# A nanobody against a bacterial clan AA aspartic protease

Our target is a bacterial clan AA aspartic protease: MGIVYSKILLKNPRLPHLAVEIDALADTGSLYLCIPKHICAKLQLDVIGEKELLLADSSVGKLPYAGPIELRFKNRVAFTGAVVLGDEVLIGAIPMEDMDLVIVPRTRTLDVNPASPDIARAILKQNRITYLVQNSEVAQ

Our starting nanobody, numbered sequentially along its chain, is: EVQLVESGGGLVQAGESLRLSCAASGSISNADAVGWYRQPPGKQREGVAAIFPGDLKYYAESVKGRFAISKANAKNTVYLQMNSLRPEDTAVYYCKVLADGRLYWGQGTQVTVSS

The two are predicted to dock like this:
């Protein structure tokens, strides 16, 4: 597995002076933007919902979903939420697709997709581990 | 599983208004985010407006006070009211829905604002 870290900016659009620039792990094996509790607290984000995720031990975890977040990388912006999980910031497939980002394998860097003028085209593949929020409306 | 179809684009004069619609083939009442993005000619795609749970609405600085986003859950439709249009608002406008761990995009509708 290649490890790709990139500097991103996370802002609370409701309290715009609350912003953090932080290294985030770009991880195509994850679906969501994920943030640690301490980042959620630092940005004073609200919990706006929950996500049910299938965890590695086959249990279903209910995790806080916090936001809104203004996520910025280079010239791209997304208005999104994040799962409150873990001890580092993860950029999963959803935020990568939202901002039209690619992992450049040769340099192991995250970058913007310069060749995608048409949003309707699939830009990022979804991970096989992608889970529905309700998991087939809980036939989970 | 959700298809999005935008409508309401066209050619207008500066200062006029347009209302864009985005009809979804499925429910958007529980979406994690619904919104509009745009791609101006020769420029990168940019966010325009979004709605989060609890009817929390956010706008790009360049459109605050001129654009209004709304949704009608009973109609599975997202709207963008665009007032006081400027030539720099010329772009292809795309609807976006984040729901059930997936992003859905429309095909886009052209808005052209002439001076």
């Amino acid at each position: 597995m290649g490890i790709v870290y990139s500097k991103i900016l996370l802002k609370n659009p409701r309290l715009p002076h609350l912003a953090v620039e932080i290294d985030a792990l770009a991880d195509t094996g994850s679906l969501y933007l994920c943030i640690p509790k301490h980042i959620c607290a630092k940005l004073q984000l609200d919990v706006i919902g929950e996500k049910e995720l299938l965890l590695a031990d086959s249990s279903v975890g209910k995790l806080p979903y916090a936001g809104p977040i203004e996520l910025r990388f280079k010239n791209r912006v997304a208005f999104t939420g994040a799962v409150v999980l873990g001890d580092e910031v993860l950029i999963g497939a959803i935020p990568m697709e939202d901002m039209d980002l690619v992992i450049v394998p040769r340099t192991r860097t995250l970058d913007v997709n310069p060749a995608s003028p048409d949003i309707a085209r699939a830009i990022l593949k979804q991970n096989r581990i992608t889970y529905l929020v309700q998991n087939s409306e809980v036939a989970q | 599983e959700v298809q999005l179809v935008e409508s309401g684009g066209g050619l207008v004069q500066a200062g006029e208004s347009l209302r864009l619609s985005c009809a979804a083939s499925g429910s958007i009442s529980n979406a994690d985010a619904v919104g509009w993005y745009r791609q101006p000619p020769g420029k990168q795609r940019e966010g325009v407006a979004a709605i989060f749970p609890g009817d929390l609405k956010y706008y790009a600085e360049s459109v605050k006070g001129r654009f209004a986003i709304s949704k009608a859950n009973a109609k599975n439709t997202v709207y963008l009211q665009m007032n006081s249009l400027r030539p720099e608002d010329t772009a292809v406008y795309y609807c976006k829905v984040l729901a059930d761990g997936r992003l859905y995009w429309g095909q886009g509708t052209q808005v052209t604002v002439s001076s």

Every structure and outcome we discuss is computed, and none comes from an experiment.

## The CDR3 loop

We begin with G101S/R102I, and predicted affinity is lower. In the starting design, our baseline, Gly101 grazes the target's Leu31, Tyr32 and Ile94, while the binder's Arg102 just reaches target Gln126. The variant cannot be placed reliably, so we have no new contacts to tell us which substitution hurts.

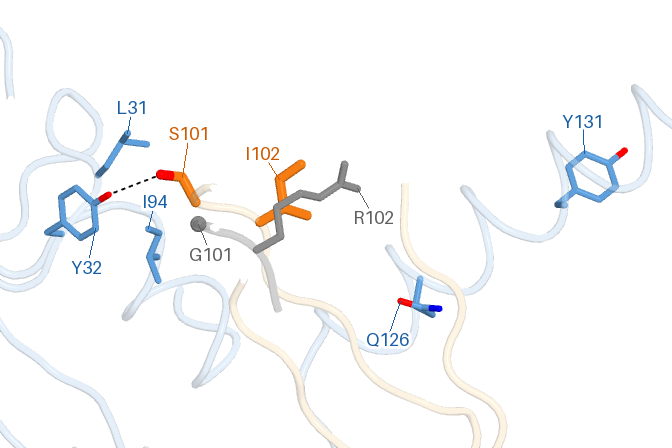
G101S/R102I near target Leu31, Tyr32, Ile94 and Gln126, with old side chains gray, new ones orange and target residues blue. These views use one predicted model apiece and draw its polar contacts as dashes; the text follows the consensus of the predictions, so the two can differ.

Next comes G101D, which leaves predicted affinity about the same. Where glycine offers no side chain, aspartate makes a hydrogen bond to target Tyr32 and a salt bridge with target Lys51. The binder also shifts, perhaps offsetting those gains. We keep the baseline.

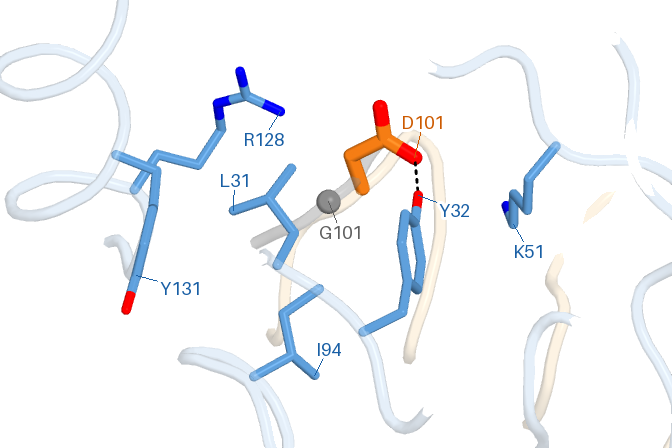
G101D with target Leu31, Tyr32, Lys51 and Ile94.

One position back, D100N also makes little difference to predicted affinity. Asp100 only brushes target Leu132 and Gln134, and asparagine finds no lasting partner, while the binder's Ala50 loses contact with target Phe79. This charge seems to contribute little, and the baseline stands.

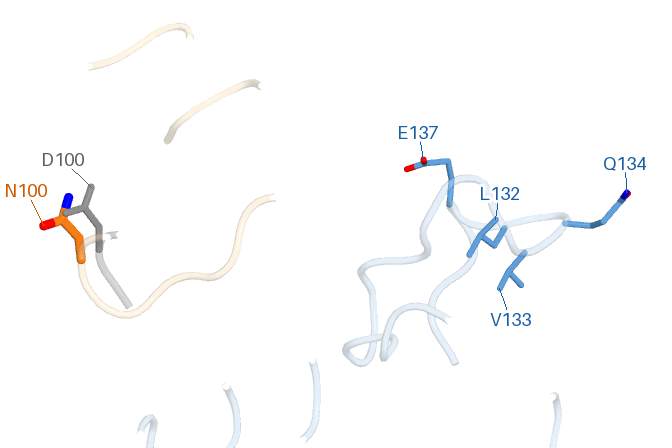
D100N with target Leu132, Val133 and Gln134.

## Position 52 and the surrounding loops

With F52Y/Y58F, predicted affinity is much lower. In the baseline, Phe52 lies against target Pro68, Phe79 and Thr80, and the binder's Tyr58 against target Pro13, Arg14 and Pro68. One ring gains a hydroxyl, the other loses one, and the binding arrangement becomes uncertain. Burying a hydroxyl at 52 may be costly, but we cannot separate the substitutions.

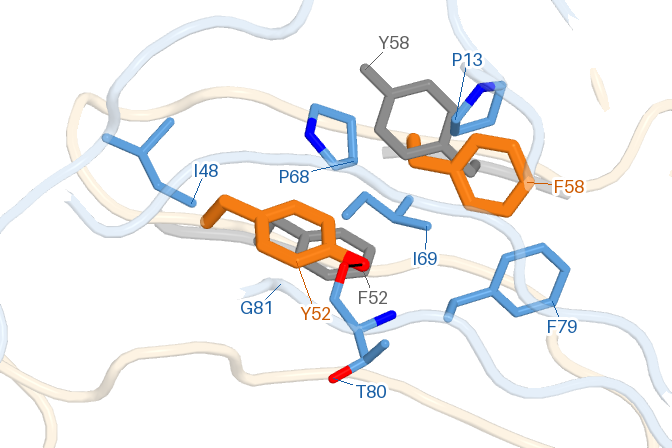
F52Y/Y58F with target Pro13, Pro68, Phe79 and Thr80.

F52I/L103V gives lower predicted affinity. It removes the ring at 52 and shortens the binder's Leu103, which rests against target Glu97 and Asp98. Both replacements are hydrophobic but smaller, so looser packing is plausible, although we have no dependable structure to check.

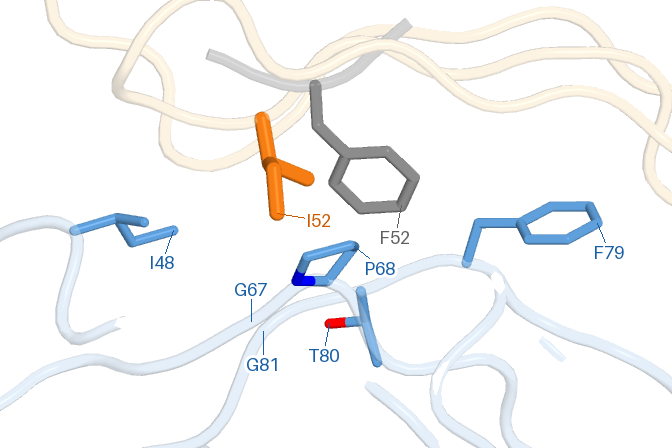
F52I with target Pro68, Phe79 and Thr80.

Now take F52N alone: predicted affinity is lower, and this time we can assign the cause. A small polar amide replaces the ring that meets target Pro68, Phe79 and Thr80, and the binder's placement becomes doubtful. We can infer that this largely nonpolar patch prefers a hydrophobic partner.

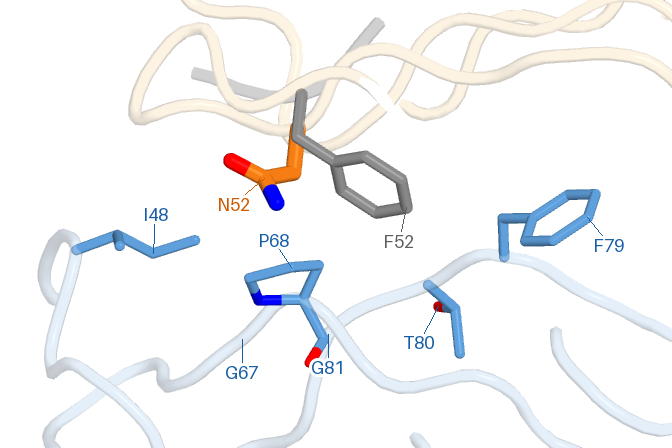
F52N with target Ile48, Pro68, Phe79 and Thr80.

Back in CDR3, G101T/L103M sends predicted affinity much lower. Threonine adds a branched side chain where glycine skims target Leu31, Tyr32 and Ile94, and flexible methionine replaces the leucine beside target Glu97 and Asp98. Either might disturb the fit, but the modelled complex is too uncertain to say.

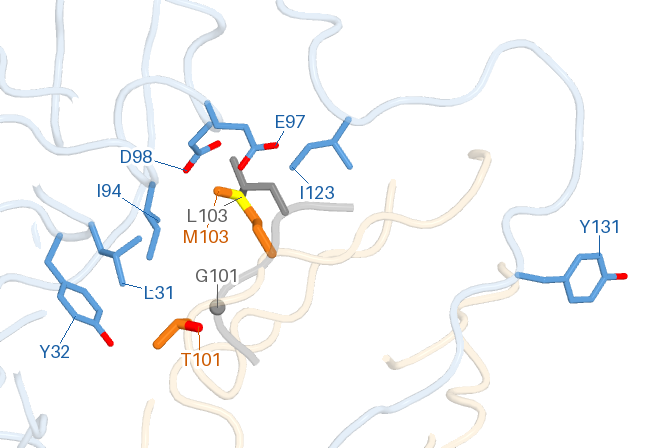
G101T/L103M with target Leu31, Tyr32, Ile94, Glu97 and Asp98.

For D32Y/D100F, predicted affinity is again much lower. The binder's Asp32, in CDR1, forms a salt bridge with target Lys51 and leans on target Tyr65, whereas its Asp100 is peripheral. Tyrosine cannot supply that bridge, which may matter, though no clear arrangement emerges and both substitutions add bulk. Our baseline is still the starting design.

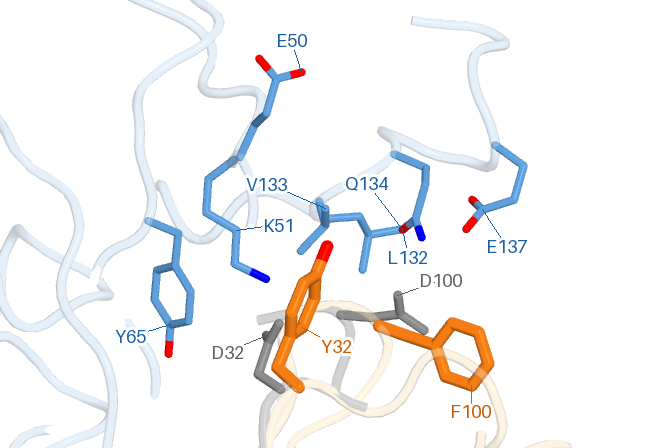
D32Y/D100F laid onto the earlier design's pose, with target Lys51, Tyr65, Leu132 and Gln134.

## Along CDR2 and across to position 101

The next round brings L56I/K57T, and predicted affinity is higher. Leu56 only grazes target Pro68, but isoleucine, branching closer to the backbone, settles against both Pro68 and Arg14 of the target. The binder's Tyr58 meanwhile trades target Arg14 for Phe79. Neither lysine nor threonine at 57 holds a steady contact, so Ile56 looks the likelier contributor, without being isolated. Both substitutions enter the baseline.

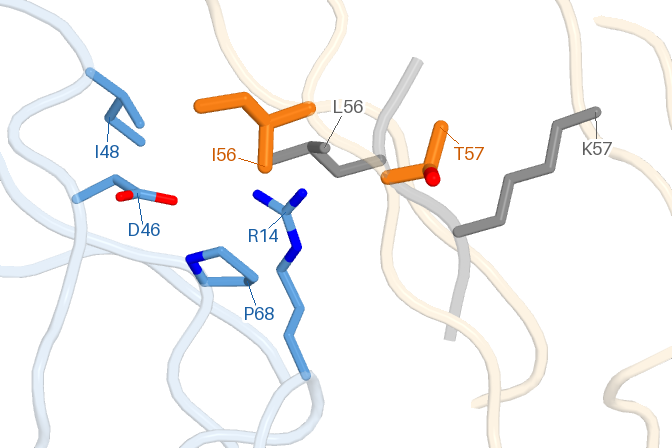
L56I/K57T with target Arg14, Ile48 and Pro68.

Against this baseline, F52Y/T57I has much lower predicted affinity. Phe52 here meets target Ile48, Pro68, Phe79 and Thr80; tyrosine keeps only Pro68 and Thr80 as the binder moves. Position 57 stays out of steady contact. Suspicion again falls on the hydroxyl, although tyrosine has arrived with another substitution both times.

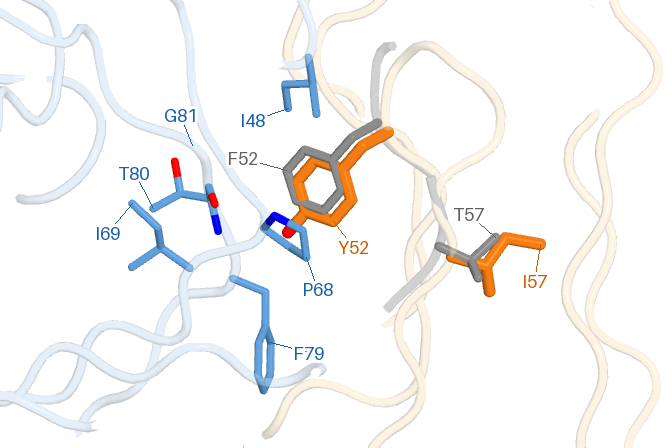
F52Y/T57I with target Ile48, Pro68, Phe79 and Thr80.

G54L/G101D yields higher predicted affinity. Leu54 just reaches target Val47 and Ile48, where glycine has no steady contact. Asp101 replaces glycine's glancing contacts with packing against target Leu31 and Tyr32, a hydrogen bond to that tyrosine and a salt bridge with target Lys51. Remember that G101D alone makes little difference in the starting design, so any benefit may depend on Leu54 or the earlier CDR2 changes. We carry both forward.

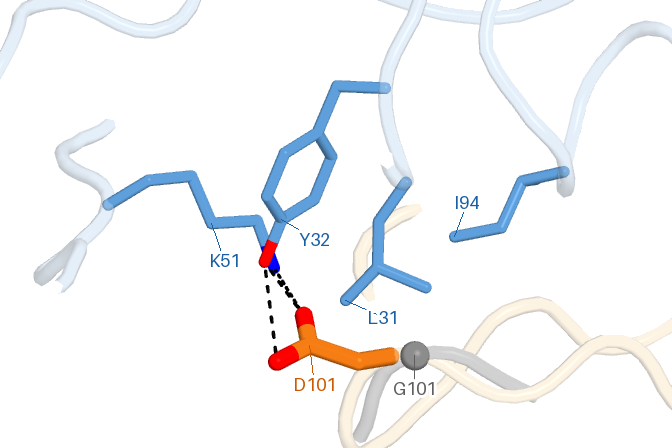
G101D with target Leu31, Tyr32, Lys51 and Ile94.

With P53Y/D101I, predicted affinity comes out much lower. Isoleucine cannot reproduce aspartate's polar bonds to target Tyr32 and Lys51. Tyrosine, meanwhile, replaces a proline that touches target Ile48 and may help shape CDR2. Either loss could matter, and the variant has no trustworthy placement.

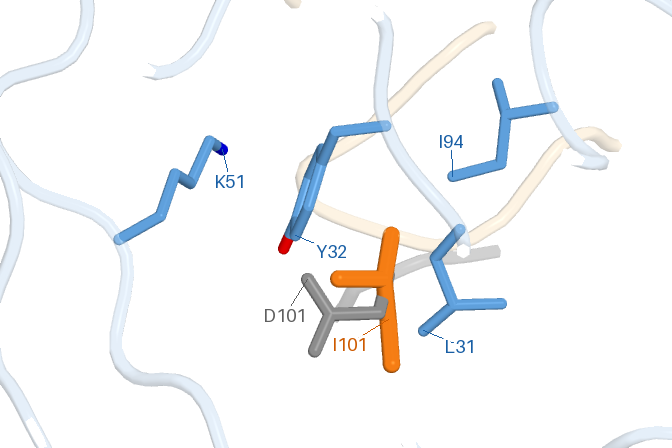
D101I with target Leu31, Tyr32 and Lys51.

Then we have Y58A alone, and predicted affinity is higher. Tyr58 contacts target Pro13 and Phe79; the much smaller alanine keeps both and adds Pro68. Elsewhere, the binder's Tyr37 gains packing with target Ala78 and a hydrogen bond to target Asp98, and its Leu54 closes onto target Ile48. Removing the ring apparently lets the surfaces fit more snugly. Ala58 joins the baseline.

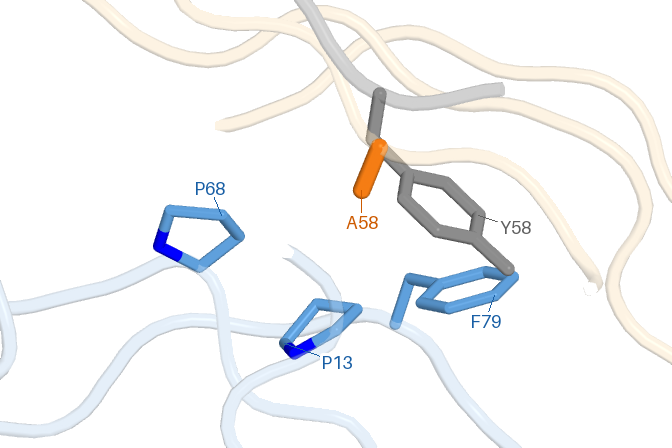
Y58A with target Pro13, Pro68 and Phe79.

F52I/D101R leaves predicted affinity roughly unchanged. Ile52 keeps target Pro68, Phe79 and Thr80 but loses Ile48. Arg101 gives up aspartate's polar bonds and merely brushes target Leu31, Ala93 and Glu97.

The binder also repositions. Its Asp32 leaves target Lys51 and Tyr65 for Ile94, its Tyr37 exchanges packing with target Ala78 for a hydrogen bond to the target's Val77 backbone, and its Ala50 meets target Phe79. These gains may balance the losses. We stay with the baseline.

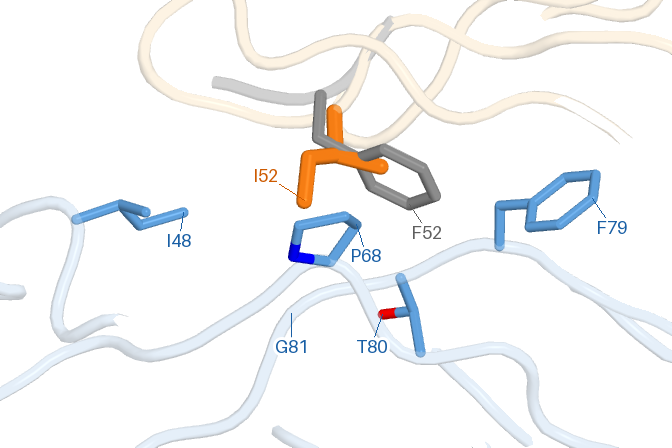
F52I, with the old binder laid onto the new pose, beside target Ile48, Pro68, Phe79 and Thr80.

## The edges of the interface

After L54G/A99L, predicted affinity is about level. Glycine at 54 loses leucine's contact with target Ile48, and neither residue at 99 engages the target steadily. Elsewhere, the binder's Arg45 and Tyr94 meet target Ile119, and its Trp105 meets target Ile123. Either these compensate or Leu54 contributes little. Neither substitution is kept.

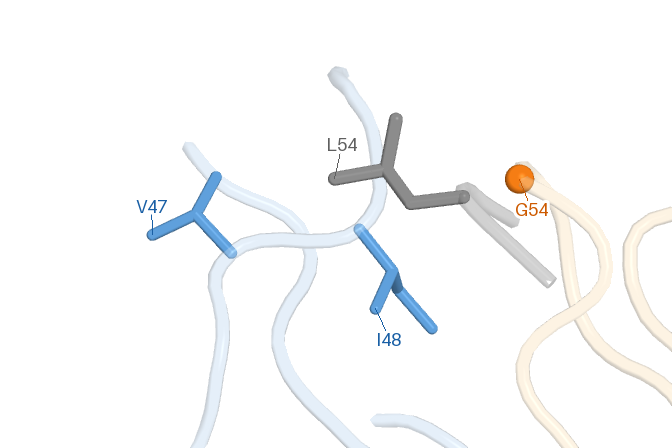
L54G with target Val47 and Ile48.

T57S brings no appreciable change in predicted affinity. Threonine and serine both make only light contact with target Arg14 and Pro68, so the extra methyl group appears unimportant. Thr57 stays.

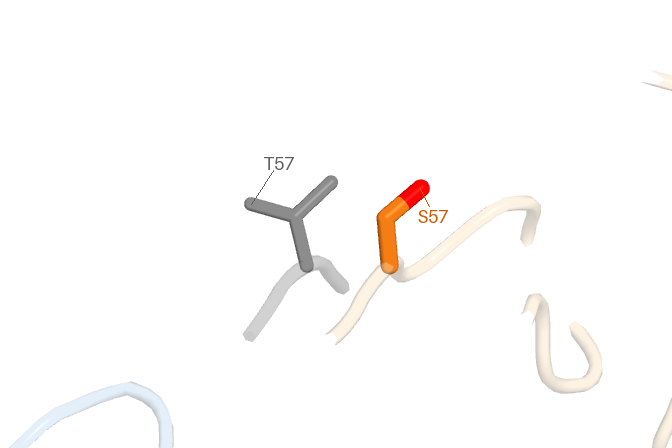
T57S, with no target residue close enough to be drawn.

## The salt bridges

With D32V/K96W, predicted affinity is much lower. The binder's Asp32 pairs with target Lys51 and touches Tyr65, while its Lys96 pairs with target Asp98 and hydrogen-bonds to the target's Phe79 backbone. In the shifted variant, Val32 meets target Phe79 and Trp96 meets target Pro68 instead. Binder residues Tyr37, Gln44 and Leu54 lose contacts too. The charge pairs probably help position the binder, though we cannot divide the loss between them.

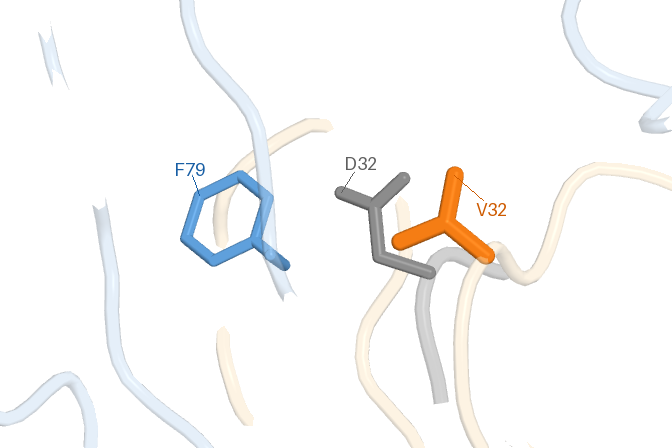
D32V, with the old binder laid onto the new pose, beside target Phe79.

## What this target wants

Our best design carries G54L/L56I/K57T/Y58A/G101D, and its predicted affinity is much higher than the starting design's, with moderate confidence in the modelled interface. Here is its sequence: EVQLVESGGGLVQAGESLRLSCAASGSISNADAVGWYRQPPGKQREGVAAIFPLDITAYAESVKGRFAISKANAKNTVYLQMNSLRPEDTAVYYCKVLADDRLYWGQGTQVTVSS

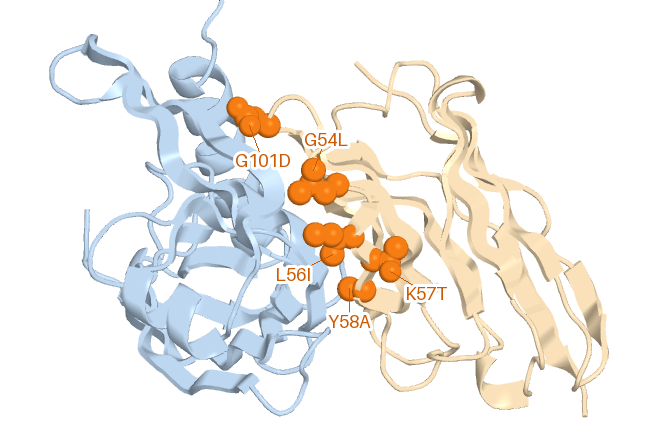
The whole final complex, with the target pale blue, the binder pale orange and side chains that differ from the start as orange spheres.

So what do the predictions favor? First, a hydrophobic CDR2 over the target's Ile48, Pro68 and Phe79. The binder's Phe52 sits at the center, with Pro53, Leu54 and Ile56 alongside, and small alanine is preferred to tyrosine at 58. In CDR3, Leu98 and Leu103 add nonpolar contact with target Ile94.

Second, they favor complementary charges around that patch: acidic side chains at 32 and 101 facing target Lys51, and lysine at 96 facing target Asp98. The binder's framework adds hydrogen bonds through Tyr37, Gln44 and Lys64. This arrangement has some latitude, since F52I/D101R reaches similar predicted affinity in a shifted pose, and the binder tolerates serine at 57 and asparagine at 100.

Finally, the predictions argue against asparagine at 52 and against replacing the charges at 32 and 96 together with hydrophobic groups. Be wary also of tyrosine at 32, 52 or 53, of serine, threonine or isoleucine at 101, and of replacing Leu103, bearing in mind that those warnings all come from paired substitutions.